# Side-chain replacements in a minibinder against ribonuclease VapC

The target, an archaeal ribonuclease VapC: MNRYIIDAYAWIEYLRGSEAGRRVKEVLEDERYKTYTCALTIAEVVSKVAREGRDPETAYDILTSNSEIIDVDHQLSLEAGLLHAEIRKRIKDFGLADAYVLASARRIDAKILTGDPHFKDFKEAIIIR

The starting minibinder, 83 residues long: MRLRPRGDATPEDERLAERAAEKVLRRPEEVTAEDVEALAMFMDFREASLFLFRNVPRDDRARFRELFREGKRAARRRLRRRR

The two are predicted to dock like this:
């Protein structure tokens, strides 16, 4: 089963209905794929939608009804922290949220749907535009 | 109308989706997973979920999330068989 994690950028593009979000739509609508969202990503999307003056409760409902949520446990936090520290040696603005997404992807053997160029050199990343 | 069809939507898909949409707008307490399936067969999941969650009663959001999961699952199976 092909597994995909959808990051905050990809969710925003999907919610906007943009061309960049078309790949997310394809993955969500195909029964052969299983889609996931890190719990931290929910907060990122809700915050951005609210700051844009849009409806954050609808965004929450869409994320949680269209994907499975990966909760943040203590071990995931350790893994994300170690990844973040290592990756920042060459990508100084690599975010902690990015590290959680990467750690989640490695835990469940998933690809990451993202538009964030920080992921361009990672084998897990599928860059959308 | 507010419903945007899939490229492969049929007239039957449209009739069922319009009936389901009327129920969402007028009688949300009667909405079932079959109604959500009808919406998802006619329009893509983004459009279907936006329509549903923009019209959900405040105290009914958790039930609508579950209805969408069920209806989406059913629609996904049927759409796959069309391909």
């Amino acid at each position: 089963m092909n597994r995909y994690i959808i990051d905050a950028y990809a969710w925003i593009e999907y919610l906007r209905g943009s061309e960049a979000g078309r790949r997310v739509k394809e993955v969500l609508e195909d029964e052969r794929y299983k889609t996931y969202t890190c719990a931290l990503t929910i907060a990122e999307v809700v915050s951005k939608v609210a700051r844009e003056g849009r409806d954050p409760e609808t965004a929450y409902d869409i994320l949680t009804s269209n994907s499975e949520i990966i909760d943040v446990d203590h071990q995931l936090s350790l893994e994300a922290g170690l990844l973040h520290a290592e990756i920042r040696k060459r990508i100084k603005d690599f975010g902690l949220a990015d590290a959680y997404v990467l750690a989640s992807a490695r835990r469940i053997d998933a690809k990451i749907l993202t538009g964030d160029p920080h992921f361009k050199d990672f084998k897990e990343a599928i860059i959308i535009r | 109308m507010r419903l945007r069809p899939r490229g492969d939507a049929t007239p039957e898909d449209e009739r069922l989706a319009e009936r389901a949409a009327e129920k969402v707008l007028r009688r949300p307490e009667e909405v079932t997973a079959e109604d959500v399936e009808a919406l998802a067969m006619f329009m893509d999941f983004r459009e279907a979920s936006l329509f549903l969650f923009r019209n959900v009663p405040r105290d009914d959001r958790a039930r609508f999330r579950e209805l969408f999961r069920e209806g989406k699952r059913a629609a996904r199976r049927r759409l796959r068989r069309r391909r």

The site was mostly helical, combining acidic target residues (E29, E31, E57, D61) with an uncharged patch around target I62, S65 and N66. The binder faced it with helices 3 and 4. All structures and changes in binding described here were computational predictions, unconfirmed by measurement.

## F68->Y

The F68->Y variant ranked worse than the start. In binder helix 4, F68 had packed against target S65 and N66. Tyrosine kept that packing and added a hydrogen bond to N66, but binder K72 switched from the target S65 backbone to N66, and binder S49 lost contact with target I62. The new bond may not have repaid this rearrangement.

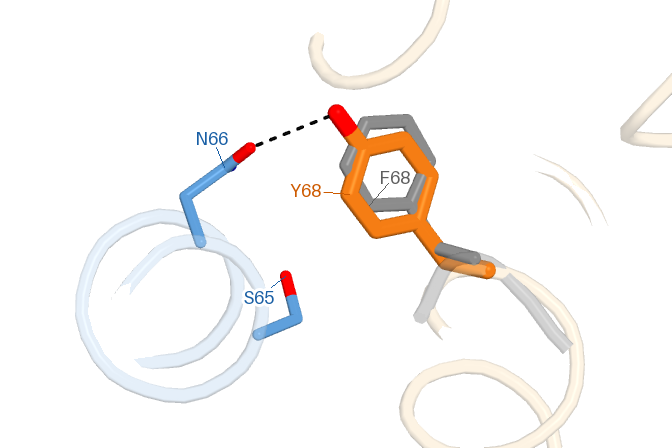
F68->Y beside target S65 and N66, with the old side chain gray, the new one orange and target residues blue. Dashes in these pictures mark polar contacts in a single prediction; the discussion ignores those that don't recur across predictions.

## F45->R, R65->N, F68->L and R77->H

Together, these replacements ranked far worse, and no reliable pose emerged. Binder F45 had rested on target E29, R65 had formed a salt bridge with target D61, and F68 had covered target S65 and N66, while R77 only grazed target E31. Losing aromatic packing and a charge pair at once could explain the result, though no replacement was isolated.

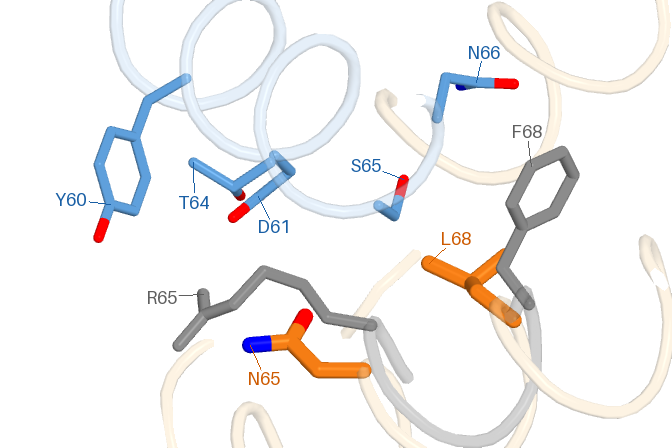
R65->N and F68->L laid onto the earlier pose, near target D61, S65 and N66.

## M1->L, E37->V, F45->P and F64->A

This combination was computed to be strongly unfavorable and could not be placed with confidence. Only binder F45, in helix 3, had held a steady target contact, packing on E29 and hydrogen bonding to it through the backbone. Proline lacks both an aromatic ring and a backbone NH, making it a plausible cause, but the other replacements might have disturbed the binder's fold.

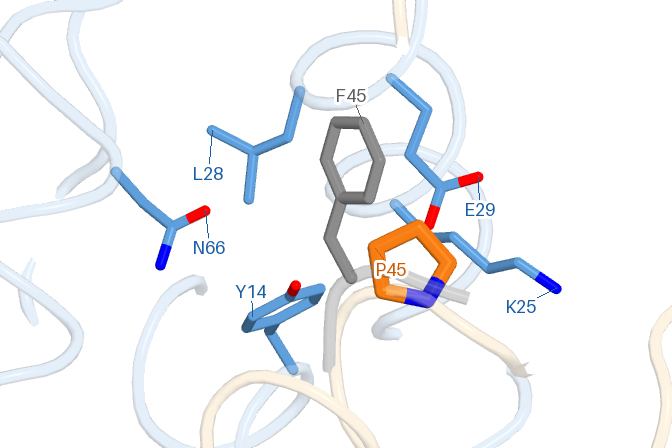
F45->P laid onto the earlier pose, near target L28 and E29.

## R83->T

R83->T left the ranking about the same. Neither side chain at the binder's C terminus engaged the target steadily, and binder F53 lost its packing on target T58 without evident cost. The starting design remained the running best.

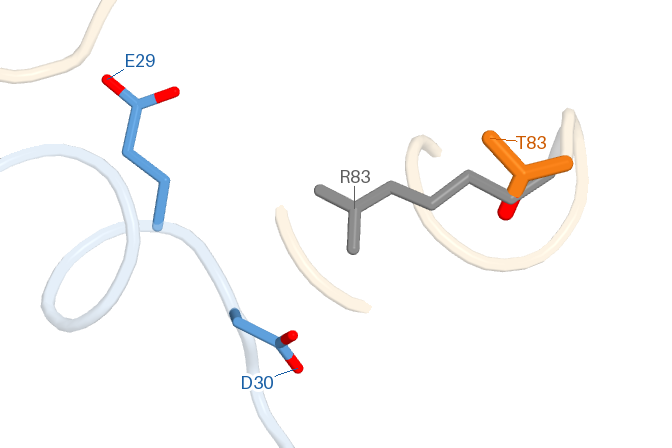
R83->T shown with target E29 and D30.

## R46->Y

With R46->Y, the modelled interaction became much weaker. From binder helix 3, R46 had hydrogen bonded to the backbone of target Y14, L15 and R16. Tyrosine packed on Y14 and L15 but kept only the L15 bond. Binder S49 and L50 also lost target I62, and F53 lost target T58. Arginine can donate to several backbone carbonyls at once, which probably helped seat the whole helix.

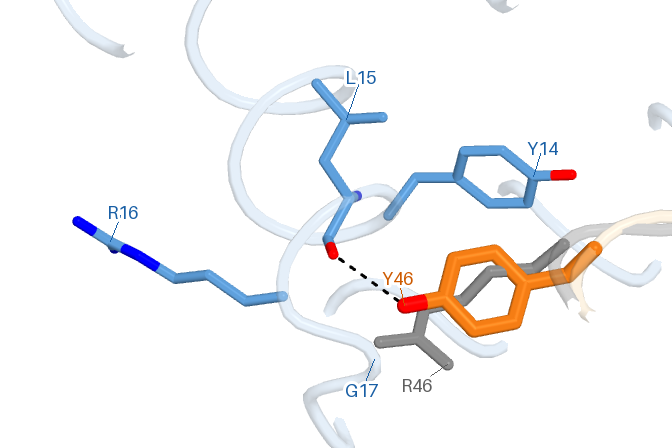
R46->Y against target Y14, L15, R16 and G17.

## R61->S, R65->E, R69->L and R77->M

Replacing these helix 4 arginines ranked far worse and left the pose uncertain. Binder R61 and R65 had both paired with target D61, and R69 had hydrogen bonded to the target T64 backbone. The variant removed those donors and put a negative charge near D61, likely a poor match for this acidic surface.

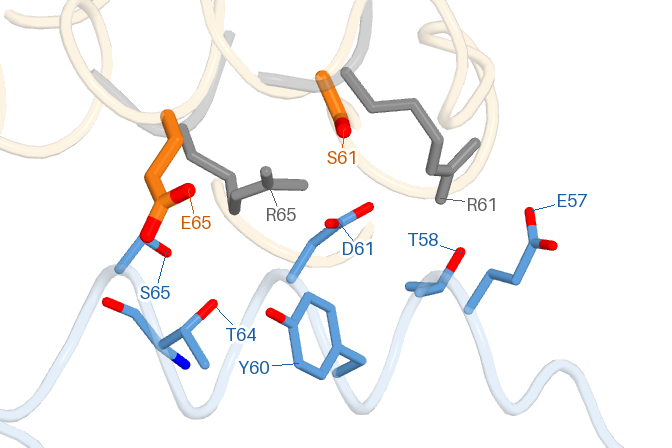
R65->E and R61->S laid onto the earlier pose, near target E57 and D61.

## D44->E, R61->L, F68->N and R69->E

The variant ranked far below the running best, without a dependable pose. D44->E preserved the charge that had paired with target K25. The other replacements removed side chains that had bridged to target D61, packed on target S65 and N66, and bonded to the target T64 backbone. Their individual costs could not be separated.

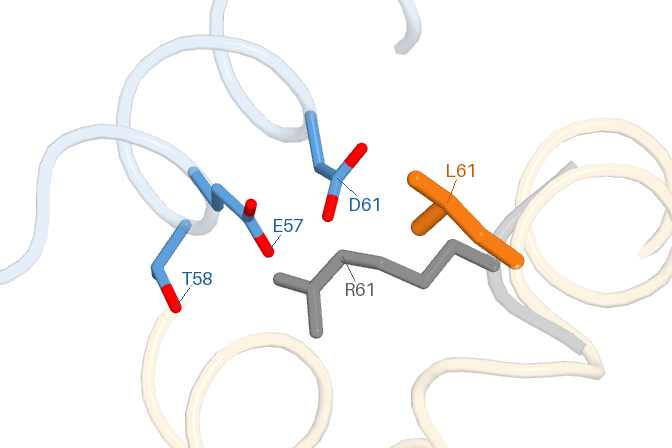
R61->L laid onto the earlier pose, beside target E57, T58 and D61.

## K72->R

K72->R strengthened the modelled interaction and became the running best. In binder helix 4, lysine had hydrogen bonded to the target S65 backbone. Arginine instead bonded to target T35 and the backbones of L28 and N66, and packed against N66. With the charge unchanged, the gain probably came from the broader guanidinium group linking separate stretches of the target. Binder S49 also gained a hydrogen bond to target N66, while R46 lost its bond to target R16 and R80 its salt bridge to target E31.

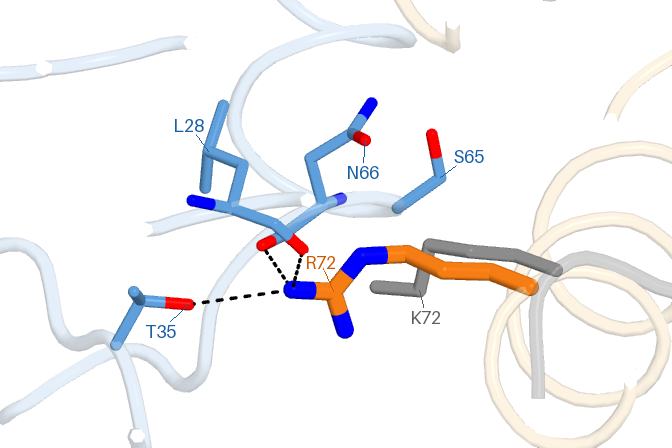
K72->R among target L28, T35, S65 and N66.

## R54->S

The ranking hardly moved with R54->S, which was not kept. Arginine at this helix 3 position had no steady target partner, and serine only brushed target T58.

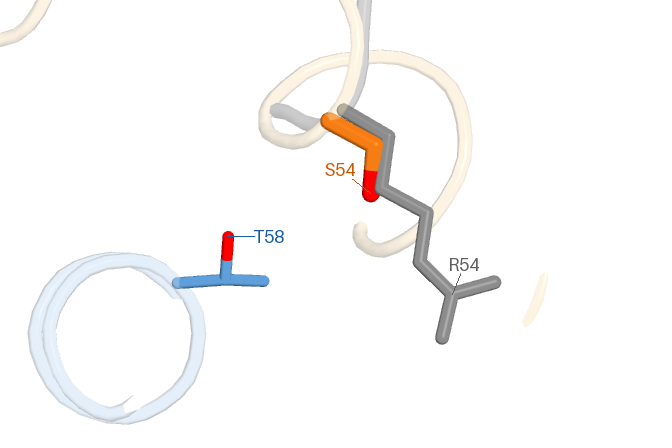
R54->S near target T58.

## D44->E, R69->H, R80->I and R83->H

These replacements were computed to be highly unfavorable, with no trustworthy pose. Binder D44 had paired with target K25 while lying near target E29, so a longer acid might have increased repulsion. Histidine might also have fallen short of the target T64 backbone that R69 reached. Binder R80 had lain against target R32, and R83 had no steady partner. The cause remained unresolved.

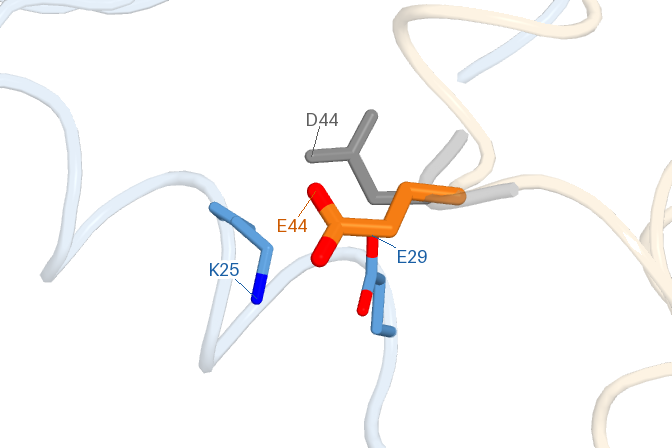
D44->E with target K25 and E29.

## R80->A

R80->A made no appreciable difference to the ranking and was set aside. Late in binder helix 4, arginine had packed against the like-charged target R32, whereas alanine only skimmed target E31. Lost packing and relieved repulsion may have cancelled, or both may have been minor.

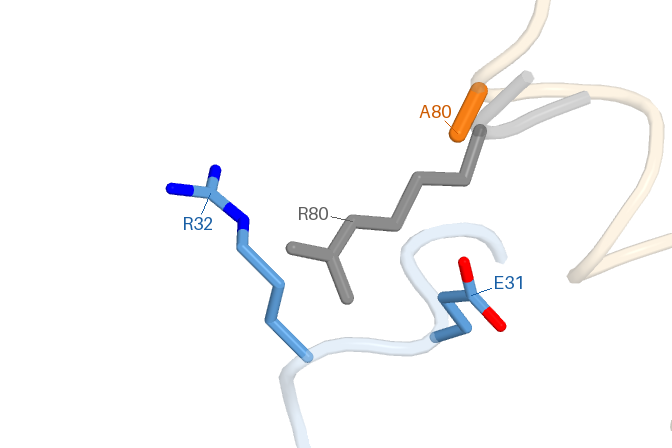
R80->A beside target E31 and R32.

## D44->N, R61->N, F68->Y and R76->Q

This variant ranked much worse, and its placement was unreliable. It removed the charges with which binder D44 and R61 had paired with target K25 and D61. It also shortened R76, which had hydrogen bonded to the backbone of target L28, D30 and Y33. F68->Y had already ranked worse alone in the starting design, so several losses may have accumulated.

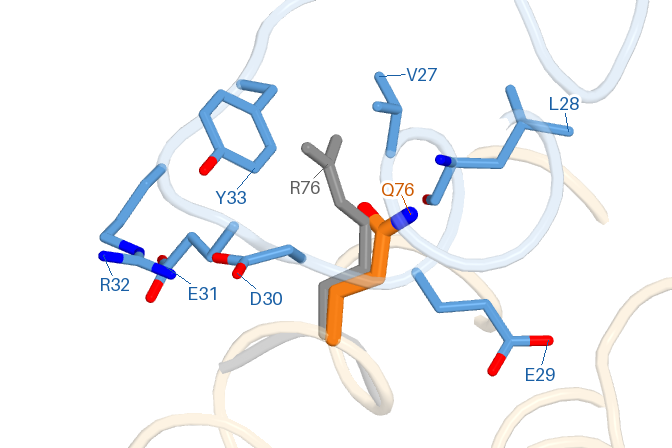
R76->Q laid onto the earlier pose, along target V27 through Y33.

## S49->G

S49->G alone was computed to be very unfavorable, leaving no convincing pose. The binder's serine had packed on target I62 and hydrogen bonded to target N66. Glycine offers neither side-chain contact and tends to destabilize helices, so it may have both opened a gap and loosened helix 3.

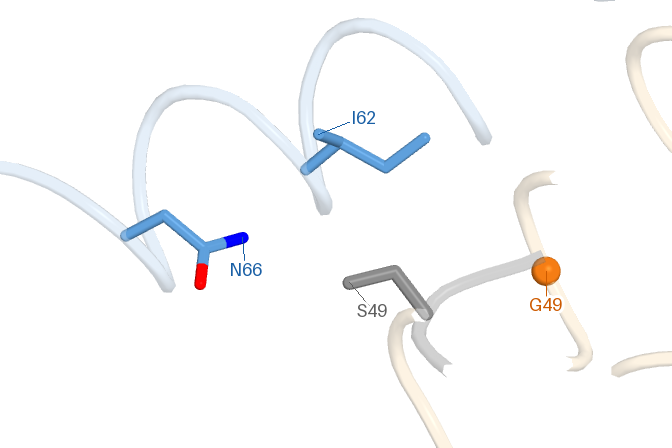
S49->G facing target I62 and N66.

## F45->W, R69->K, R72->K and R77->A

The modelled interaction weakened sharply with this set. Binder W45 kept target E29 but lost the L28 packing that F45 had made in the running best. K69 lost the target T64 backbone bond, K72 gave up target L28 and T35, and A77 no longer reached target E31. The D44 salt bridge to target K25 also disappeared. Reversing K72->R probably contributed, and lysine reproduced arginine's hydrogen bonds at neither position.

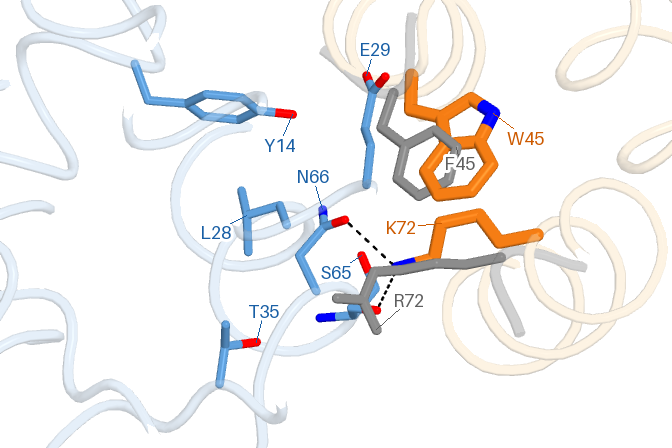
R72->K and F45->W near target L28, E29, T35 and N66.

## M1->L, M43->A, R54->S and G71->A

This combination ranked better and became the running best, retaining R72. None of the original residues had contacted the target steadily, and among the new ones only S54 grazed target T58. Elsewhere, binder R61 gained packing and a salt bridge with target E57, while S49 lost its bond to target N66. R54->S alone had been neutral, suggesting that the other replacements mattered. Alanine at 71 may have steadied helix 4, but the contacts did not identify the cause.

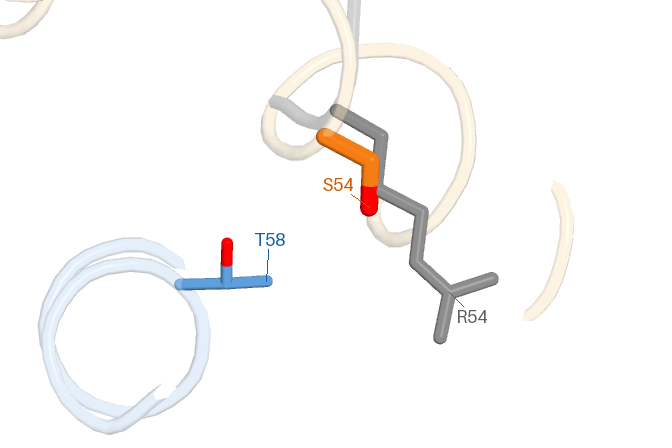
R54->S with target T58.

## R4->P

R4->P ranked about level with the running best and was not carried forward. Neither residue in this binder loop made steady contact with the target.

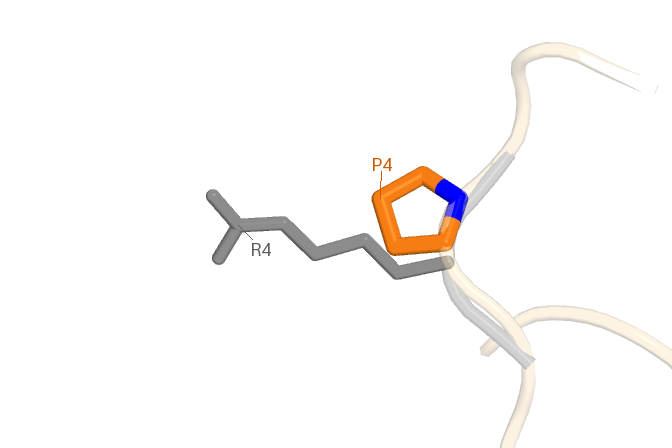
R4->P, with no target residue close enough to be drawn.

## The final design and what the target favors

The best design carried K72->R together with M1->L, M43->A, R54->S and G71->A. It ranked far better than the start, and its interface was predicted with confidence.

Its sequence: LRLRPRGDATPEDERLAERAAEKVLRRPEEVTAEDVEALAMFADFREASLFLFSNVPRDDRARFRELFREARRAARRRLRRRR

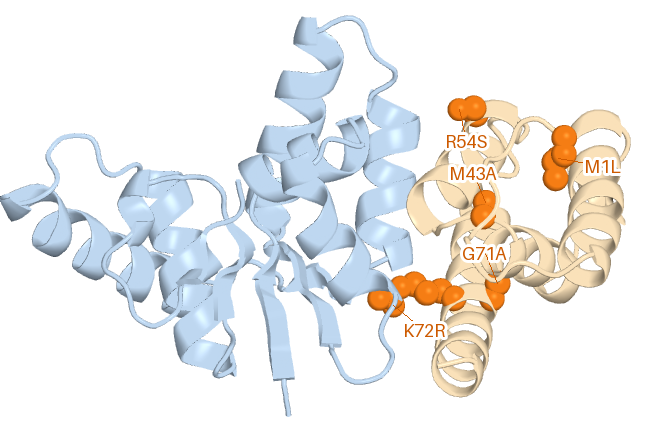
The final complex, with the target pale blue, the binder pale orange and side chains that differ from the start as orange spheres.

The predictions favored arginines that reach the target backbone: binder R46 at target Y14 and L15, and binder R72 at target L28 and N66, with a further bond to T35. Single replacements also supported serine over glycine at binder 49, against target I62, and phenylalanine over tyrosine at binder 68, against target S65.

Other positions were tested only in groups, so the support for them was less direct. It pointed to positive charges at binder 61 and 65 opposite target D61, arginines at 69 and 76 for backbone hydrogen bonds, F45 against target L28 and E29, and D44 beside target K25. Binder L50 and F53 supplied packing but were never varied.

Binder positions 4, 54, 80 and 83 tolerated the single replacements tried. The predictions argued against stripping charge from the face of helix 4, adding acids there, or treating lysine as equivalent to arginine.